The target was a protein of the glutaredoxin family, a group of small redox proteins. Its binding site combined helical and loop residues, with exposed aromatic side chains among charged ones.

Target sequence: MPNITLTLIGKPSCHLCDDARLVVNDVVAQLHSADSPAIDPGVSRLIVRELSIETDRALFDEYWEQIPVLLINGKVHNFWRIDPVRLTNSLKELL

Starting binder, a 67-residue miniprotein: MEELIEEIKRLLEELRDDPELYERYSKFFERLLRKYEEFGIEEEVFIHQLMLLRDFVIKEIIRKRNN

The predicted pose of the binder on its target:
């Protein structure tokens, strides 16, 4: 079964970015504990990564007004605030 | 919010000796103001965006001084 990649685009010293990180981490943790069909030990089907607009001019130009931005498999899911229920439902549809 | 807007105006004036930077960040600022006034951007989001812009302008000012 393919991995699902969550990309959170933000920057350090950003309150909404910190809030978004907490929501993403909480949703991912809850989905891991909800007994998805047996996931191999040590391998998560939900991959979380973070990018910063401070280190990439193209990311800055594209996203600075919208950070924090959450992408699911490269497609924008939400920006500014992440609804944990909507995120959970979107991920369940992909799992 | 008015205080943050006035702070950004003051900070932008420190970029005037680099017209390209001044114009770039002034356009970002004007766009944020316009979107808030015309498109009903939530106040809390607008303040967030203003704080981001302030941080970027400050970083440019510091970079210029260290260059």
């Amino acid at each position: 079964m393919p991995n699902i990649t969550l990309t959170l685009i933000g920057k350090p010293s950003c309150h909404l970015c910190d809030d978004a990180r907490l929501v993403v981490n909480d949703v991912v943790a809850q989905l891991h504990s909800a007994d998805s069909p047996a996931i191999d030990p040590g391998v998560s089907r939900l991959i979380v990564r973070e990018l910063s607009i401070e280190t990439d001019r193209a990311l800055f130009d594209e996203y600075w007004e919208q950070i924090p931005v959450l992408l699911i498999n490269g497609k924008v899911h939400n920006f500014w605030r992440i609804d944990p229920v909507r995120l959970t439902n979107s991920l369940k549809e992909l799992l | 919010m008015e205080e943050l807007i006035e702070e950004i105006k003051r900070l932008l004036e420190e970029l005037r000796d680099d017209p390209e930077l001044y114009e770039r960040y002034s356009k970002f600022f004007e766009r944020l103001l316009r979107k808030y006034e015309e498109f009903g951007i939530e106040e809390e989001v607008f303040i967030h965006q203003l704080m981001l812009l302030r941080d970027f302008v400050i970083k440019e000012i510091i970079r210029k001084r260290n260059n």

The binder's second and third helices faced the site. They covered target Phe60, Trp64 and Trp80, while salt bridges reached target Lys11, Glu54, Asp61, Glu65 and Arg81. All structures and outcomes here were computed, and none was tested experimentally. Each mutant was built on and compared with the reference, the best design up to that point.

## Mutant 1: position 52

With binder Leu52 changed to Gln, predicted binding suffered badly. Leucine, in the third helix, had packed against target Lys11 and Ile67. Glutamine kept that packing and added a hydrogen bond to Lys11, but binder Phe56 lost touch with target Trp64. The longer side chain may have disturbed the neighbouring fit.

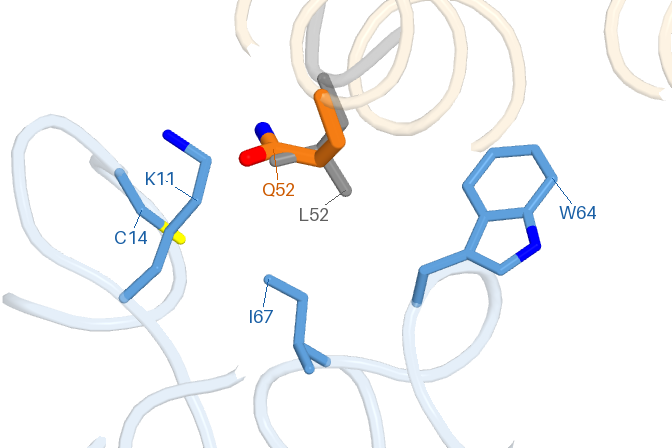
Binder Leu52 to Gln near target Lys11, Trp64 and Ile67, with the old side chain gray, the new one orange and target residues blue. Throughout, dashed lines are the polar contacts of just the one model drawn; the discussion ignores those that don't recur across predictions.

## Mutant 2: positions 48 and 59

Once His48 to Phe and Lys59 to Arg were introduced in the third helix, the design became a weaker predicted binder. Phenylalanine packed against target Cys14, His15 and Leu16, but could not make histidine's hydrogen bond to the backbone of target Ile67. Arginine preserved the salt bridge to target Glu54, while binder Asp55 lost its bridge to target Lys11. The missing polar contacts were plausible costs, though neither change was tested alone.

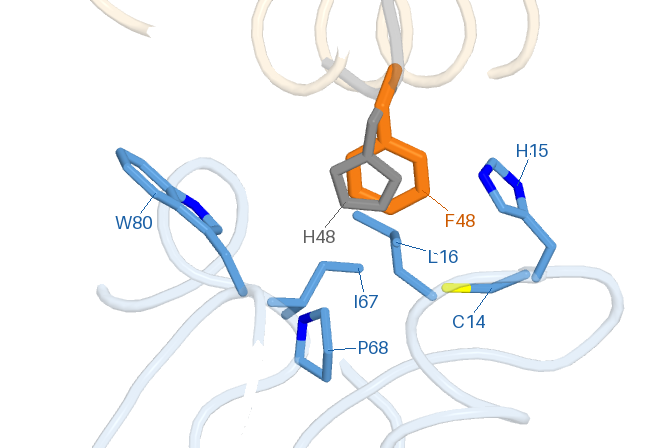
Binder His48 to Phe beside target Cys14, His15, Leu16 and Ile67.

## Mutant 3: position 35

The modeled complex suggested that Lys35 to Met, in the binder's second helix, loosened binding. Lysine had paired with target Glu65, whereas methionine lay against target Trp80. Contacts shifted along the helix: binder Phe28 left target Phe60, and binder Leu32 left target Trp64 and Glu65. This rearrangement may have cost more than the new packing returned.

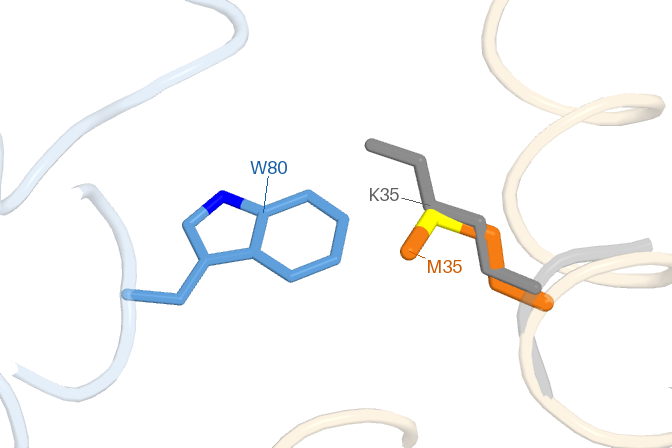
Binder Lys35 to Met near target Trp80, with the old binder laid onto the new pose.

## Mutant 4: position 49

Changing binder Gln49 to His made predicted binding much worse. Glutamine had reached from the third helix to hydrogen-bond with the backbone of target Glu65. With histidine, the complex could not be modeled reliably. A rigid ring probably could not match the reach and angle of the flexible amide.

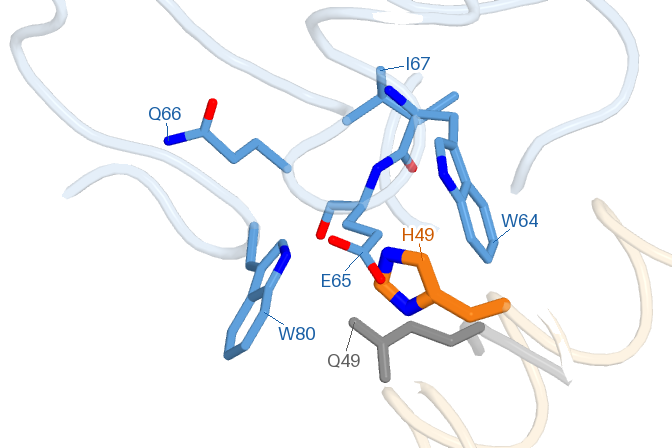
Binder Gln49 to His near target Trp64, Glu65 and Ile67.

## Mutant 5: position 56

Upon changing binder Phe56 to Arg, the complex was predicted to form less readily. The third-helix ring had nestled among target Lys11, Ile53, Phe60 and Trp64. Arginine retained only the packing on Phe60 and brought positive charge close to target Arg57. Binder Lys59 also lost its bridge to target Glu54. Poorer packing and repulsion probably both contributed.

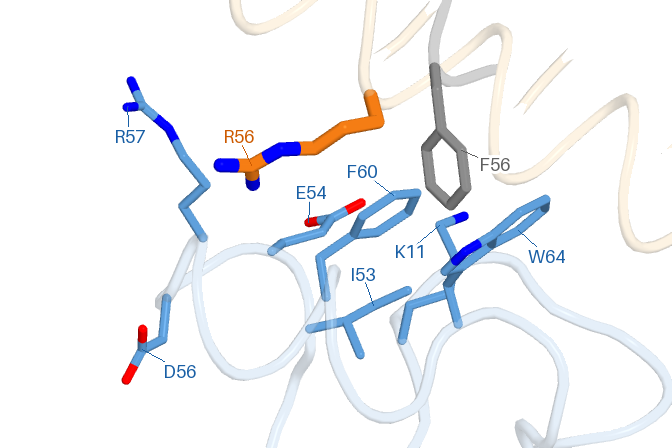
Binder Phe56 to Arg among target Lys11, Ile53, Arg57, Phe60 and Trp64.

## Mutant 6: position 45

With binder Val45 changed to Ile, predicted binding improved. Both side chains packed against target Trp80 from early in the third helix, so no new partner explained the gain. Isoleucine keeps valine's branching and adds a carbon, which may have covered the indole ring more fully. Ile45 became part of the reference.

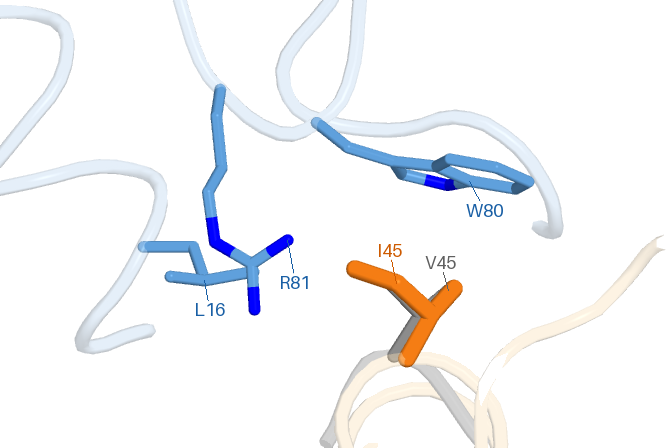
Binder Val45 to Ile beside target Leu16, Trp80 and Arg81.

## Mutant 7: positions 44 and 53

Once Glu44 to Gly and Leu53 to Val were introduced in the third helix, the design became a far weaker predicted binder. Glycine gave up the salt bridge to target Arg81, and the shorter valine lost leucine's hold on target Trp64. Binder Leu32 and Phe56 also came away from that tryptophan. Glycine tends to destabilize helices as well, so either change could have done the damage.

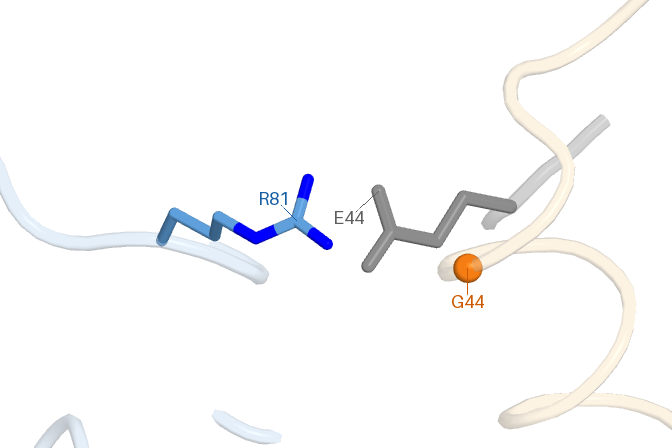
Binder Glu44 to Gly near target Arg81.

## Mutant 8: position 52

The modeled complex suggested that binder Leu52 to Asn tightened binding. Asparagine still packed against target Lys11 but lost leucine's contact with target Ile67, so the contacts alone did not explain the gain. Since glutamine had fared badly here, a compact amide perhaps suited this partly polar spot where a longer one did not. Asn52 joined Ile45 in the reference.

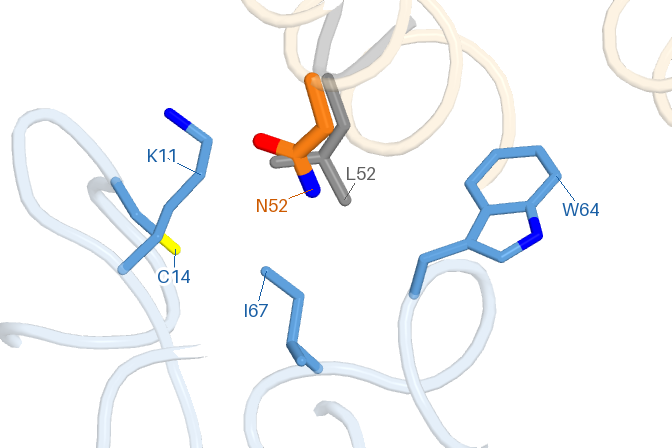
Binder Leu52 to Asn near target Lys11, Trp64 and Ile67.

## Mutant 9: position 49

Changing binder Gln49 to Lys sharply worsened predicted binding. In place of the complex with its hydrogen bond to the backbone of target Glu65, no dependable arrangement emerged. Lysine might have seemed a natural partner for a glutamate, but the original contact had been with the main chain. Together with the histidine result, this suggested a need for glutamine's particular geometry.

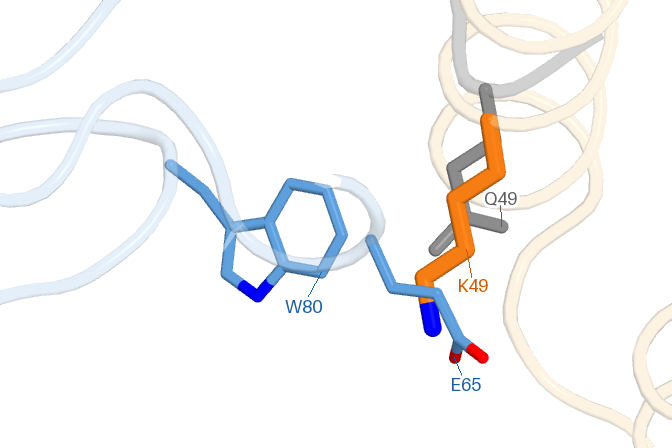
Binder Gln49 to Lys near target Glu65 and Trp80.

## Mutant 10: positions 31 and 56

Upon changing binder Arg31 to Tyr and Phe56 to Val, the complex was predicted to form much less readily. Arginine, in the second helix, had bridged to target Glu65, and phenylalanine had filled the patch around target Phe60 and Trp64. The new placement was too uncertain for contacts to be assigned. Valine was plausibly too small for that patch, but tyrosine's share of the loss remained unknown.

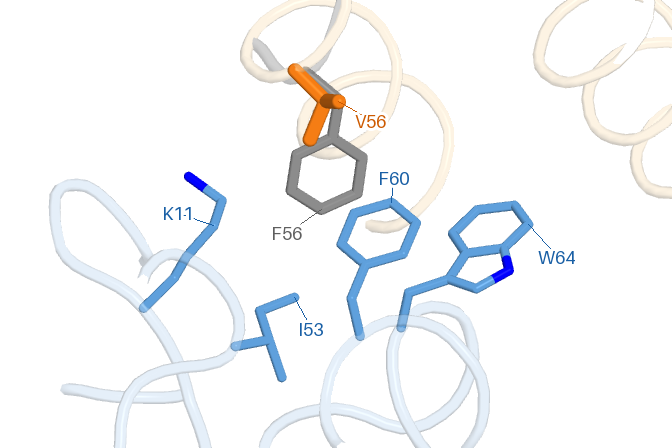
Binder Phe56 to Val near target Lys11, Ile53, Phe60 and Trp64, with the mutant laid onto the earlier design's pose.

## Mutant 11: position 31

With binder Arg31 changed to Thr, predicted binding was essentially unaffected. The bridge to target Glu65 vanished, and threonine found no lasting partner. Other contacts shifted, with binder Tyr25 meeting target Phe60 and binder Asn52 hydrogen-bonding to the backbone of target Trp64. The bridge therefore seemed dispensable or readily compensated. The reference kept Arg31.

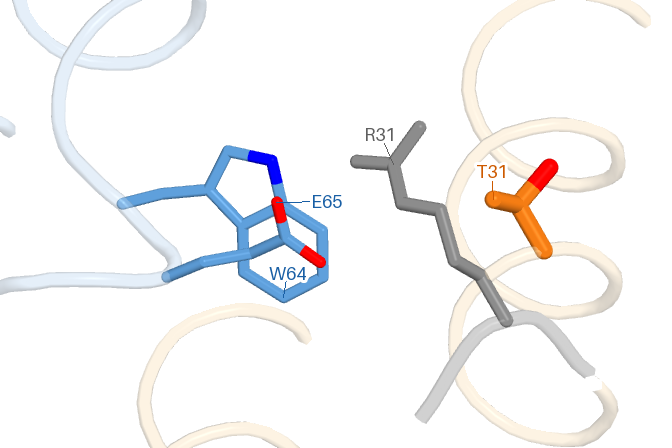
Binder Arg31 to Thr near target Trp64 and Glu65.

## Mutant 12: positions 45 and 56

Once Ile45 to Met and Phe56 to Leu were introduced, the design became a much weaker predicted binder. The original side chains had rested on target Trp80 and on the patch around target Phe60, and the mutant gave no trustworthy complex. Both replacements were hydrophobic, which suggested that shape mattered at one or both positions.

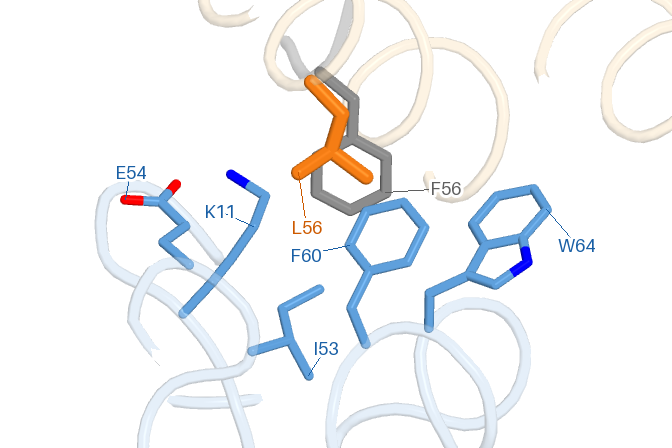
Binder Phe56 to Leu among target Lys11, Ile53, Phe60 and Trp64.

## Mutant 13: position 45

The modeled complex suggested that binder Ile45 to Glu greatly loosened binding. Glutamate still lay against target Trp80, but put a carboxylate where a nonpolar side chain had been. Binder Glu42, in the preceding loop, also lost its bridge to target Arg81. The cost of shielding a charge from water probably outweighed the packing gained elsewhere.

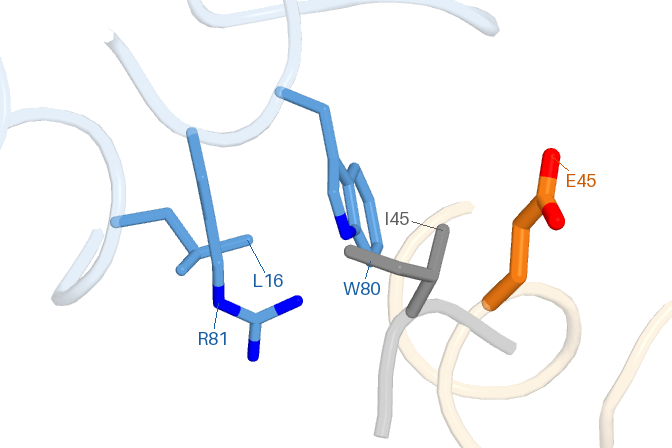
Binder Ile45 to Glu beside target Leu16, Trp80 and Arg81.

## Mutant 14: positions 31 and 52

Changing binder Arg31 to Pro and Asn52 to Asp made predicted binding far worse. Aspartate kept the packing on target Lys11 and added a salt bridge to it, while proline lost the bridge to target Glu65. Threonine had shed that bridge harmlessly, so proline's tendency to break helices was a likelier cause. A cost from aspartate could not be excluded.

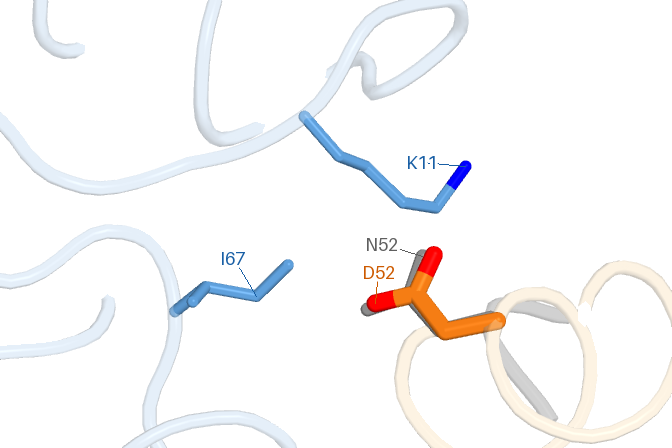
Binder Asn52 to Asp near target Lys11 and Ile67.

## Mutant 15: positions 44 and 56

Upon changing binder Glu44 to Leu and Phe56 to Leu, the complex was predicted to form less readily. Leu44 only grazed target Arg81, where glutamate had formed a salt bridge. Leu56 kept just target Phe60 from the ring's former partners, and either loss could have mattered. The same Leu56 had accompanied a larger drop in mutant 12, hinting that Met45 had contributed there.

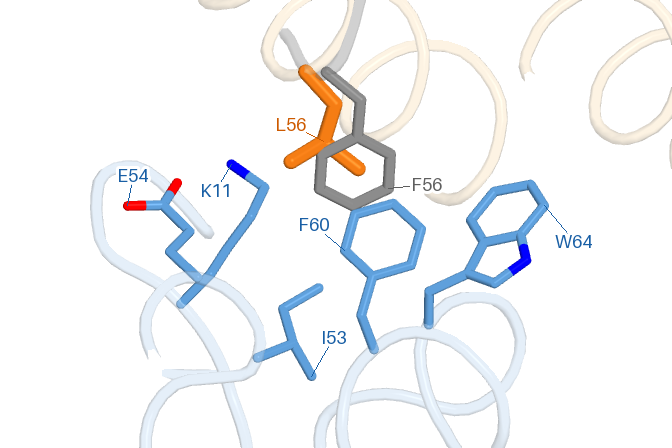
Binder Phe56 to Leu near target Lys11, Ile53, Phe60 and Trp64.

## Mutant 16: positions 24 and 35

With Arg24 changed to Lys and Lys35 to Glu in the binder's second helix, predicted binding improved. Lys24 kept the bridge to target Asp61 without arginine's close approach to target Arg57. Glu35, however, traded a bridge to target Glu65 for a like-charge encounter. Binder Tyr25 gained packing on target Phe60 and binder Phe28 on target Asp61, while binder Phe56 left target Lys11 and Ile53. Relief of repulsion near Arg57 may have helped, but neither change could be credited alone. Both were carried forward.

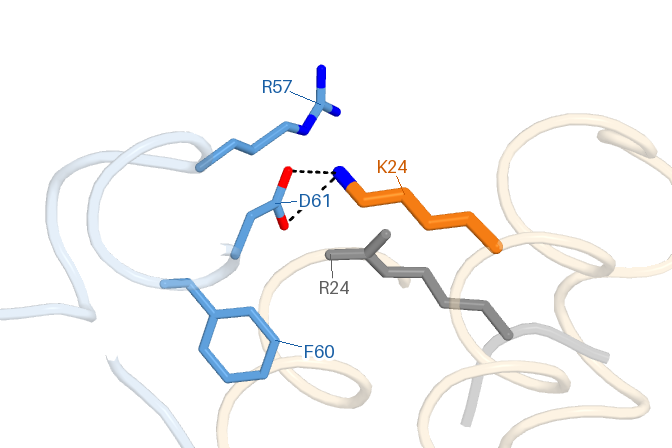
Binder Arg24 to Lys near target Arg57, Phe60 and Asp61.

## What the predictions favored

Mutant 16 was the best design overall, combining Lys24, Glu35, Ile45 and Asn52. Its interface was modeled with confidence, and its predicted binding was far better than the starting binder's.

Final sequence: MEELIEEIKRLLEELRDDPELYEKYSKFFERLLREYEEFGIEEEIFIHQLMNLRDFVIKEIIRKRNN

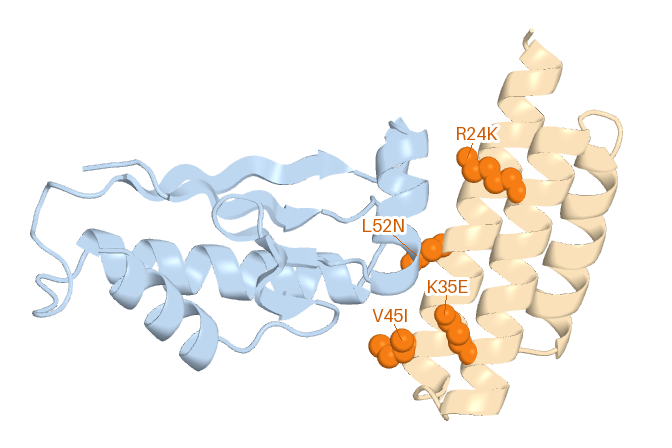
The whole final complex, with the target pale blue, the binder pale orange and side chains that differ from the start as orange spheres.

The predictions favored hydrophobic cover for the target's aromatic residues. Binder Tyr25, Phe28, Leu32, Leu53 and Phe56 together covered target Phe60 and Trp64, and every mutant lacking the ring at 56 fared worse. Against target Trp80, the branched, nonpolar Ile45 did best.

Polar positions appeared to need precise geometry. The predictions favored binder Gln49 against the backbone of target Glu65 and the short, neutral Asn52 beside target Lys11. Less directly, they supported keeping binder His48 for the backbone of target Ile67, and binder Glu44 for target Arg81. Salt bridges to target Glu65 seemed less important.

The predictions argued against charge at binder positions 45 and 56, histidine or lysine at 49, glutamine at 52 and methionine at 35. With less certainty, they also discouraged shrinking Leu53 or placing glycine or proline within the binding helices.